# Nanobody design against a bacterial helix-turn-helix domain protein

The target is a bacterial helix-turn-helix domain protein.

Target sequence: MIKCHFSRILGEKKLKVAEVARETGINKNTLHRLYNETATRVELDVIEKLCKYLDVEIGELLEIQGTD

Starting nanobody, numbered sequentially along the chain: QVQLVESGGGLVQAGGSLRLSCAASGRDLDIKRMGWFRQAPGKEREFVAAISLRYGSTYYADSVKGRFTISRDNAKNTVYLQMNSLKPEDTAVYYCAADTKPTGVFEGPEGYDYWGQGTQVTVSS

Predicted structure:
Amino acid sequence: MIKCHFSRILGEKKLKVAEVARETGINKNTLHRLYNETATRVELDVIEKLCKYLDVEIGELLEIQGTD
Amino acid sequence: QVQLVESGGGLVQAGGSLRLSCAASGRDLDIKRMGWFRQAPGKEREFVAAISLRYGSTYYADSVKGRFTISRDNAKNTVYLQMNSLKPEDTAVYYCAADTKPTGVFEGPEGYDYWGQGTQVTVSS
């Protein structure tokens, strides 16, 4: 199972989804699915844009967790 | 253990330009982001610009977008702030700041754990 840390990272940095969408140009629904952990797919360019904007590594954004 | 040294401040007329430099030194440097803040008399320290040393991503306060440019050199521990089209309201002490922690607020002073002593920028009308 891959855990997406997008919601935690936004909380730590005091950022809102709307602000991230505005600054990155990523579709707001895409960001909401990442935030709510309901996404099953993500484009590689979305991962790059988020990591660069949030100033985090891919492994900080997405984590492979134990057995599921 | 990080020491930050600013340079390049001074007096300039409105419409002019200045370039600030900030050099980081010290042992075991692991700086993730560097930035500039400024403080005018009687005001709180405000965010100006920051740059990620990992990705080169840049962040600017709305008041300086299009006029100021933050950049880094190939050593990645020195940053520059090119200030163009200066206005009297840009007058302030400018502080260099560094963030060595992986998870910080990048537009607030609380996101930075090292600070320089500041350099005065004065823009006359």

All structures and binding effects here are computational predictions, and none was measured experimentally.

Design 1. Applied to the starting binder, Ser52→Asn and Arg54→Phe in CDR2, with Glu110→Gln in CDR3, are predicted to be detrimental to binding. The variant has no reliable pose. In the parent (the best design so far), Ser52 hydrogen-bonds to target Asp55, Arg54 forms salt bridges with target Asp55 and Glu57, and Glu110 pairs with target Lys14. Phe and Gln are uncharged, so lost charge pairing is a plausible cause, though the edits cannot be judged separately.

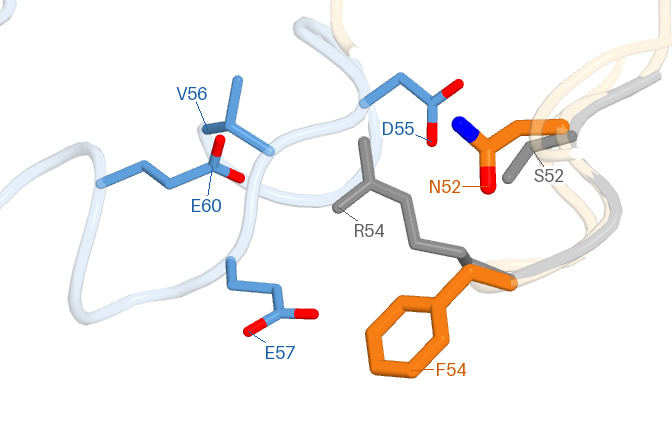
Arg54→Phe and Ser52→Asn on the parent's pose near target Asp55 and Glu57, with old side chains gray, new ones orange and target residues blue. The close-ups each come from a single predicted structure, whose polar contacts are dashed; the discussion ignores those that don't recur across predictions.

Design 2. The CDR2 edits Ser52→Asp and Tyr55→Phe are evaluated together, and the computed call is unfavorable. No dependable placement emerges. Binder Tyr55 rests against target Lys52 and Asp55 in the parent and hydrogen-bonds to the backbone of target Val56. Phe keeps the ring without the hydroxyl, while Asp52 would put a negative charge beside target Asp55. Either could be responsible.

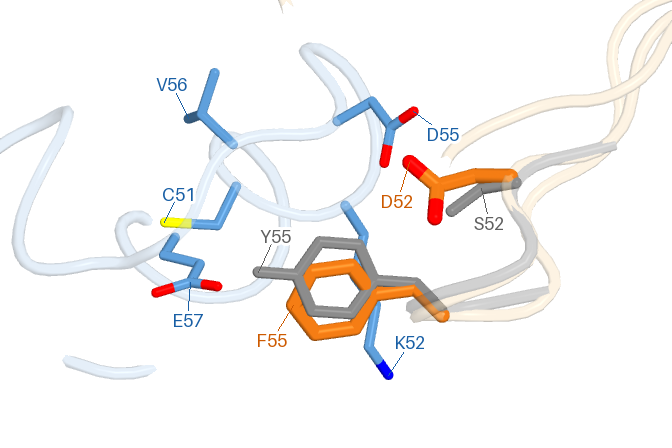
Tyr55→Phe and Ser52→Asp on the parent's pose, with target Lys52, Asp55 and Val56.

Design 3. With Tyr59→Gln in CDR2 and Gly104→Ile in CDR3, the modelled affinity seems lower than the parent's. The pose becomes uncertain. Binder Tyr59 had leaned on target Tyr53 and hydrogen-bonded to the backbone of target Lys52 and Tyr53, and the Gly104 backbone had bonded to target Lys13. Gln gives up the aromatic surface, and Ile may crowd a close backbone approach.

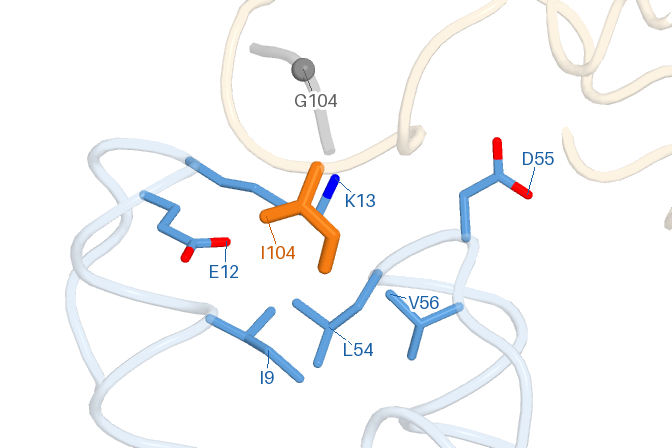
Gly104→Ile on the parent's pose, with target Glu12, Lys13 and Leu54.

Design 4. Arg33→Thr in CDR1 and Arg54→Tyr in CDR2 are predicted to harm binding. The model cannot place this variant with confidence. Both arginines form salt bridges with target Asp55 in the parent, although Arg33 also lies near the like charge of target Lys13. Removing both probably leaves the target's acidic Asp55–Glu57 loop poorly matched.

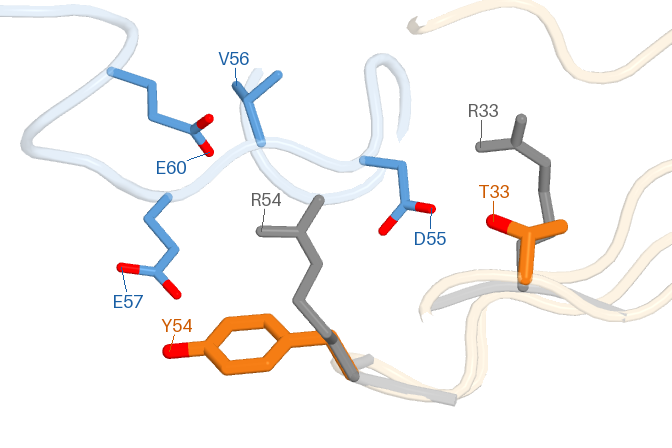
Arg54→Tyr and Arg33→Thr on the parent's pose, with target Asp55, Glu57 and Glu60.

Design 5. For Tyr55→Asn in CDR2 with Phe106→Ile in CDR3, the predicted verdict is unfavorable. Again there is no convincing pose. The edits remove the Tyr55 ring from target Lys52 and Asp55, and the Phe106 ring from target Lys13. Asn is probably too short to reproduce tyrosine's packing and its reach to target Val56, but the share due to Ile106 is unknown.

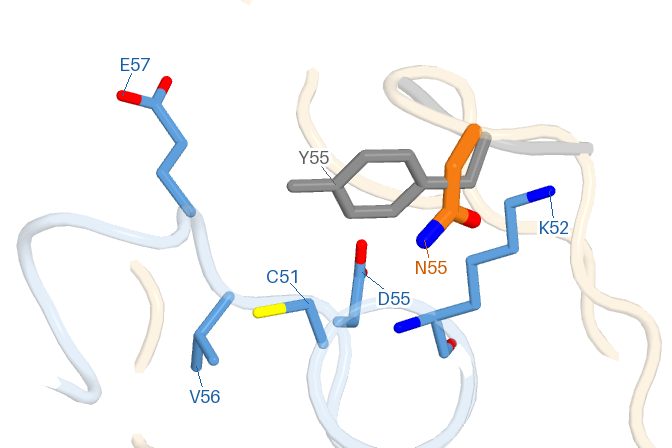
Tyr55→Asn on the parent's pose, with target Lys52, Asp55 and Val56.

Design 6. Leu29→Ser in CDR1, with Val105→Pro and Phe106→Leu in CDR3, gives a higher predicted affinity than the parent. Binder position 29 makes no lasting target contact before or after. Val105 only grazed target Glu12 and Lys13, whereas Pro105 sits against target Lys13 and Lys14. Leu106 gives up phenylalanine's packing on Lys13 and just brushes target Lys13, Tyr53 and Leu54. Binder Arg54 also gains contact with target Val56. Proline may stiffen CDR3 in a useful shape, though no edit is isolated. All three carry forward in the new parent.

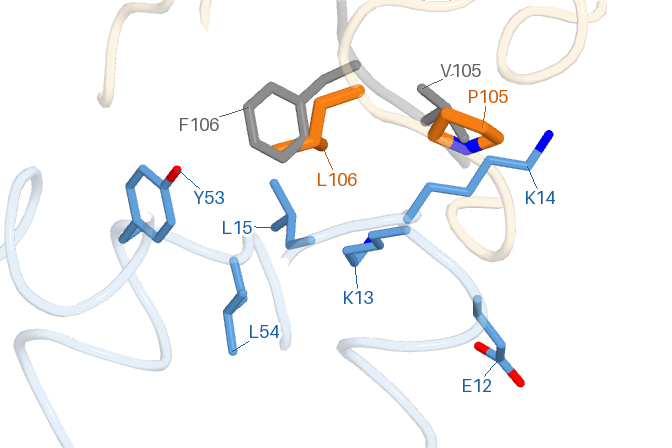
Phe106→Leu and Val105→Pro, with target Lys13, Lys14, Tyr53 and Leu54.

Design 7. Applied to this parent, Lys32→Arg in CDR1 and Glu107→Ser in CDR3 are predicted to benefit binding. Arg32 makes a salt bridge with target Asp55, which Lys32 hardly reached. Glu107 had no persistent contact, but Ser107 hydrogen-bonds to Arg22 and Glu23 on a target helix, and its backbone also bonds to Glu23. A small, neutral hydroxyl plausibly suits this spot better than an acid that Glu23 would repel.

The pose shifts as well. Binder Thr103 now lies against target Lys13, Gly104 makes a backbone-to-backbone hydrogen bond with that residue, and Pro105 reaches target Leu15. Binder Arg33 and Ser52 let go of target Asp55, and Arg33 leaves the like charge of Lys13. This design becomes the parent.

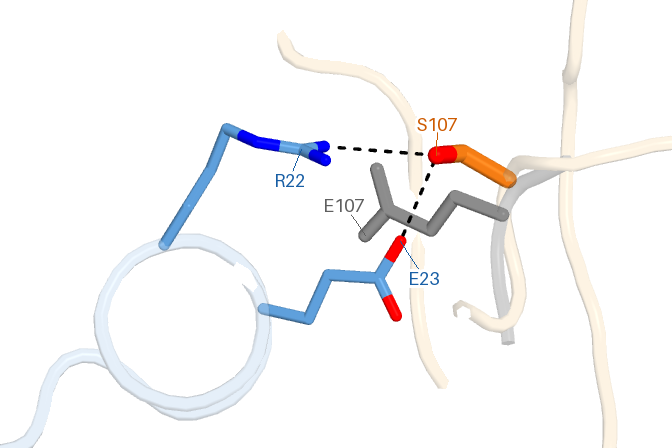
Glu107→Ser with target Arg22 and Glu23, the old binder laid onto the new pose.

Design 8. Thr103→Leu in CDR3 is evaluated alone, and the computed call is strongly unfavorable. Leu103 lies on target Glu12 instead of Lys13, and the binder moves. The Gly104 backbone bond is lost, binder Arg32 trades target Asp55 for Glu60, and Arg54 stops packing on Asp55. Binder Arg33 regains its salt bridge to Asp55 but is again close to Lys13. The larger side chain seems to pry CDR3 out of its seat, so Thr103 stays.

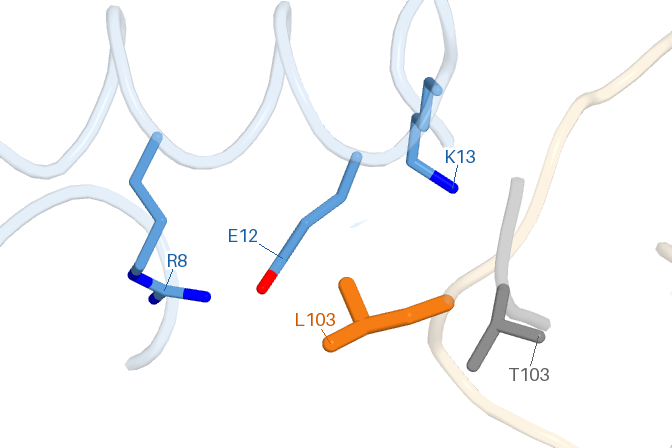
Thr103→Leu with target Arg8, Glu12 and Lys13, the old binder laid onto the new pose.

Design 9. The predicted affinity of the CDR2 variant Ser57→Arg is far below the parent's. No trustworthy pose remains. Binder Ser57 sits against target Lys52, so a long, positively charged replacement may both crowd and repel that lysine. The edit is dropped.

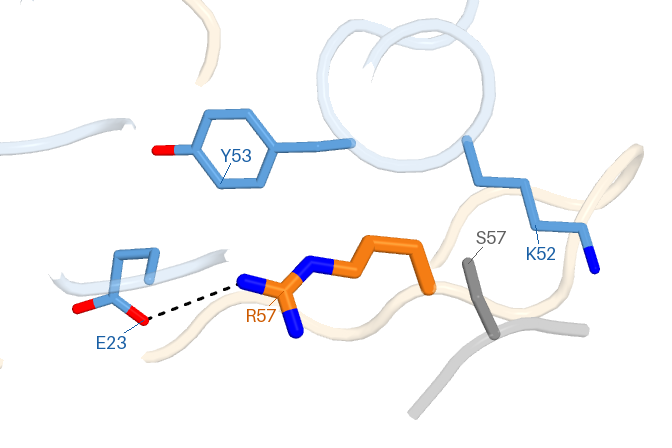
Ser57→Arg, with target Glu23, Lys52 and Tyr53.

Design 10. Reverting Arg32→Lys in CDR1 is predicted to be about neutral for binding. The salt bridge with target Asp55 fades to a slight touch, at little apparent cost. This suggests that the gain in design 7 comes mainly from Glu107→Ser, which this variant retains. The parent keeps Arg32.

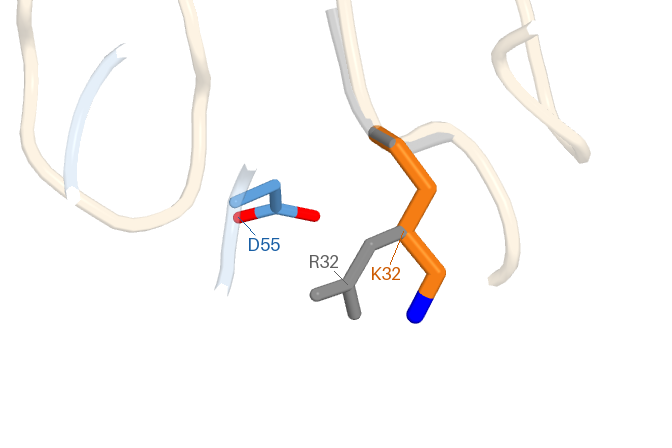
Arg32→Lys, with target Asp55.

Design 11. Tyr59→Leu in CDR2 and Pro105→Phe in CDR3 together receive a strongly unfavorable prediction. The binder no longer settles into a credible pose. In the parent, Tyr59 lies against target Tyr53, and Pro105 against target Leu15 and Glu19. Leu lacks tyrosine's flat ring and hydroxyl, while Phe adds bulk and releases proline's backbone constraint. Both could contribute.

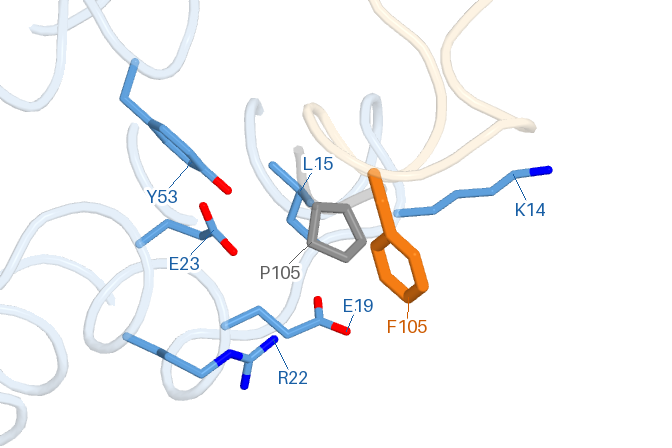
Pro105→Phe, with target Leu15, Glu19, Arg22 and Glu23.

Design 12. With Gly104→Val and Ser107→Asn in CDR3, the modelled affinity appears much lower than the parent's. The placement is unreliable. These edits alter the binder residues that hydrogen-bond to the target's Lys13 backbone and to its Arg22 and Glu23. Branched Val may obstruct the backbone approach, and Asn, although polar, may not fit where the shorter serine does.

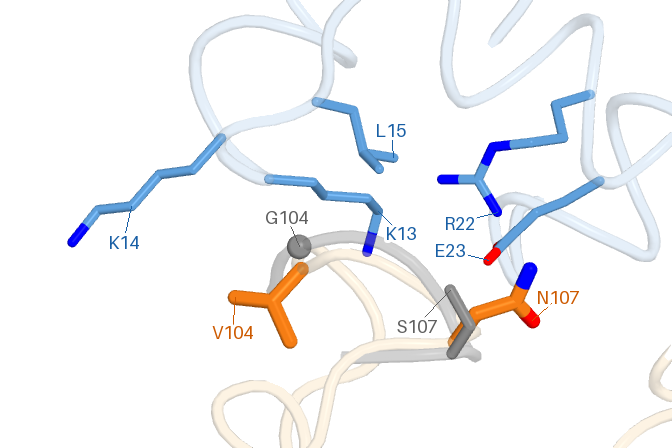
Gly104→Val and Ser107→Asn on the parent's pose, with target Lys13, Arg22 and Glu23.

Design 13. Applied to the parent, Ser57→Asn in CDR2 is expected to be roughly neutral for binding. Asn57 keeps the packing on target Lys52 and adds a hydrogen bond to its backbone, while binder Tyr55 loses its packing on target Asp55. The gain and loss may cancel. Alongside design 9, this suggests room for a small, neutral polar residue. Ser57 is retained.

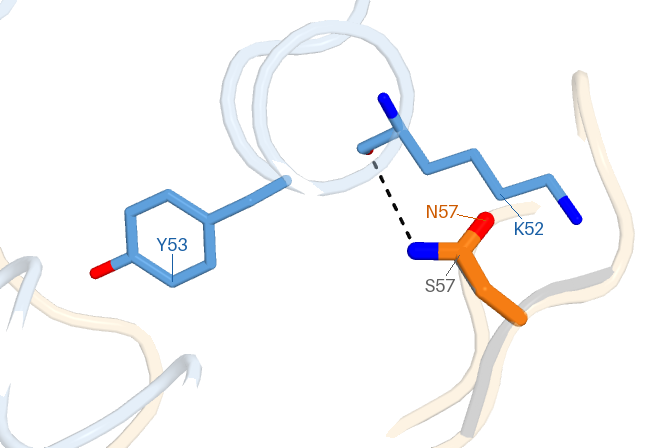
Ser57→Asn, with target Lys52 and Tyr53.

Design 14. Tyr59→Phe in CDR2 is assessed by itself, and the computed call is strongly unfavorable. Removing just the hydroxyl leaves no well-defined pose. The parent's contacts do not fully explain this, since Tyr59 there shows only packing on target Tyr53, which Phe could in principle keep. Its hydrogen bonds to the target backbone in the starting design hint at a polar role. Tyr59 stays.

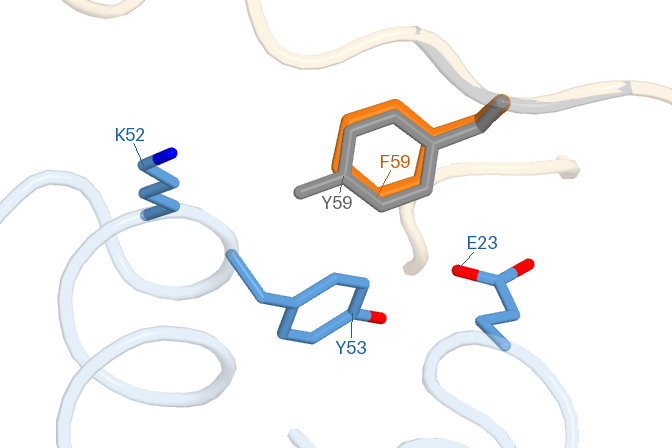
Tyr59→Phe on the parent's pose, with target Glu23, Lys52 and Tyr53.

Design 15. The CDR1 variant Arg32→Tyr has a much lower predicted affinity than the parent. Tyr32 scarcely meets target Asp55, and the pose shifts. Binder Arg33 and Ser52 return to Asp55, with Arg33 again near target Lys13, while CDR3 loses the Thr103 and Gly104 contacts with Lys13 and the Pro105 contact with target Leu15. Lys32 also lacks the salt bridge yet is tolerated, so the likelier cause is the loss of positive charge or the rigid bulk of the ring. Arg32 stays.

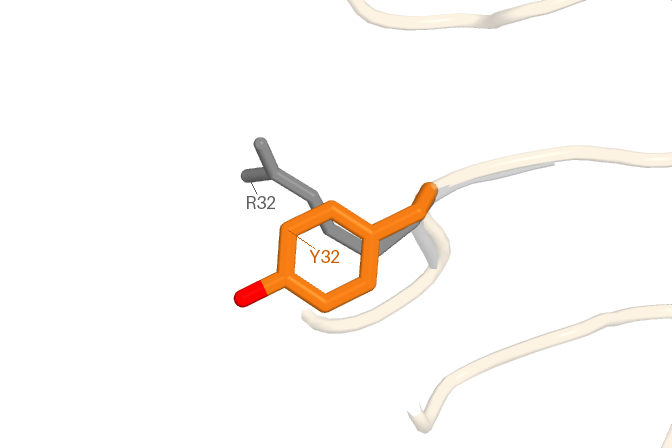
Arg32→Tyr, the old binder laid onto the new pose, with no target residue close enough to be drawn.

Design 16. Pro105→Ser and Leu106→Asp in CDR3 are predicted to be highly detrimental to binding. No secure pose is found. In the parent, Pro105 covers target Leu15 and Glu19, while Leu106 rests on target Tyr53 and hydrogen-bonds through its backbone to target Glu23. The edits strip away nonpolar surface and bring an acid close to Glu23, and either change could unseat the loop.

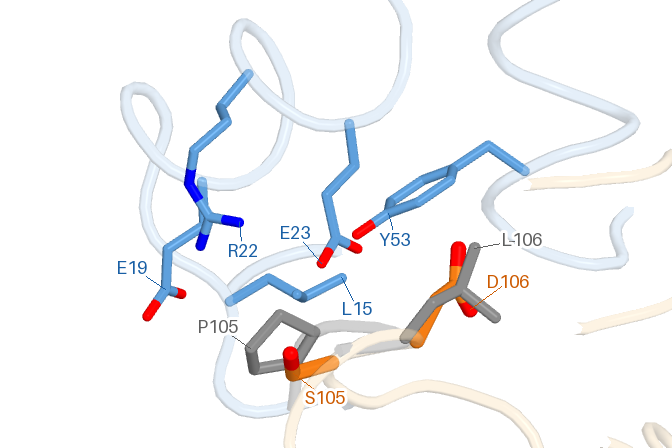
Pro105→Ser and Leu106→Asp on the parent's pose, with target Leu15, Glu19, Glu23 and Tyr53.

Design 17. Pro102→Ile in CDR3 is evaluated alone, and the computed call is favorable. Pro102 only skimmed target Lys13, whereas Ile102 packs against target Asp55. Binder Leu106 gains packing on target Glu23, and Arg54 gives up its packing on Asp55. The branched side chain probably fills space that proline left open, and a freer backbone may help CDR3 settle. This design becomes the parent.

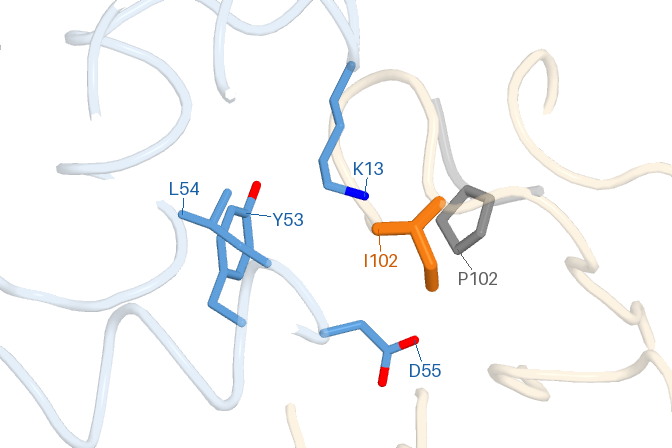
Pro102→Ile, with target Lys13, Tyr53, Leu54 and Asp55.

Design 18. With Gly104→Glu in CDR3, the predicted affinity is lower than the parent's. The backbone-to-backbone hydrogen bond with target Lys13 disappears, and Glu104 makes only glancing contact with target Lys13 and Leu15. No salt bridge forms despite the nearby lysines. Consistent with the Ile and Val variants, this position seems to need glycine's small size or flexibility, and Gly104 is kept.

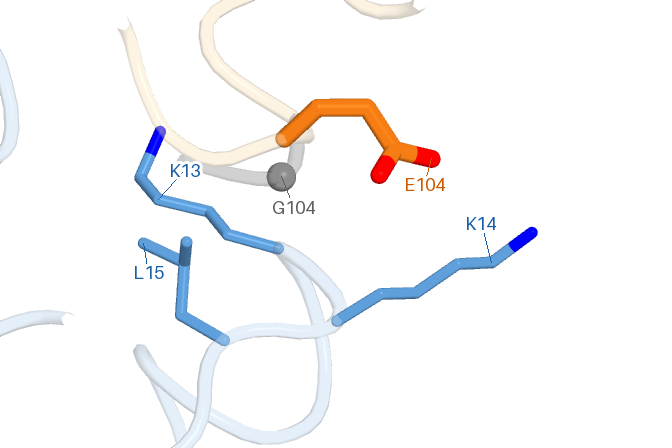
Gly104→Glu, with target Lys13, Lys14 and Leu15.

The best design overall is design 17, carrying Leu29→Ser, Lys32→Arg, Pro102→Ile, Val105→Pro, Phe106→Leu and Glu107→Ser. It is predicted to bind far better than the starting nanobody, with moderate confidence in the modelled interface.

Final sequence: QVQLVESGGGLVQAGGSLRLSCAASGRDSDIRRMGWFRQAPGKEREFVAAISLRYGSTYYADSVKGRFTISRDNAKNTVYLQMNSLKPEDTAVYYCAADTKITGPLSGPEGYDYWGQGTQVTVSS

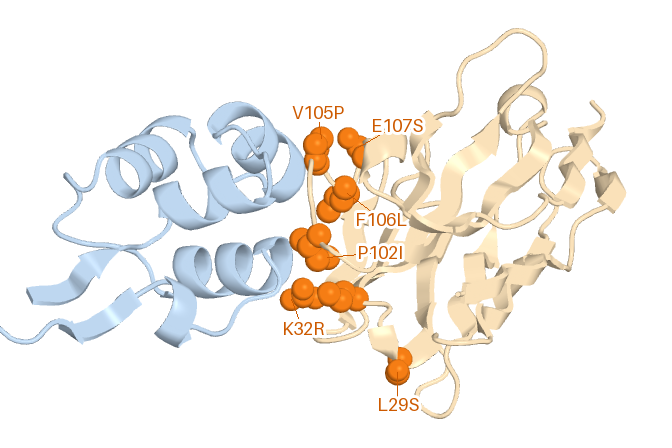
The final complex, with the target pale blue, the binder pale orange and side chains that differ from the start as orange spheres.

The predictions favor a binder that meets the target's acidic Asp55–Glu57 loop with positive charge and close packing. That means Arg or Lys at binder position 32, Arg54 paired with target Glu57, and nonpolar Ile102 against target Asp55. Along target Lys52 to Val56, they favor binder Tyr55, a small neutral polar residue at 57, and Tyr59 with its hydroxyl. The support for Arg54 and Tyr55 comes from contacts and combined edits only.

In CDR3, the predictions favor compact Thr103 and Gly104 against target Lys13, nonpolar Pro105 and Leu106 over target Leu15, Glu19 and Tyr53, and Ser107 hydrogen-bonded to target Glu23. Single edits argue against Tyr at binder position 32, Arg at 57, Phe at 59, Leu at 103 and Glu at 104. Combined edits suggest, less firmly, avoiding acidic side chains next to target Asp55 or Glu23.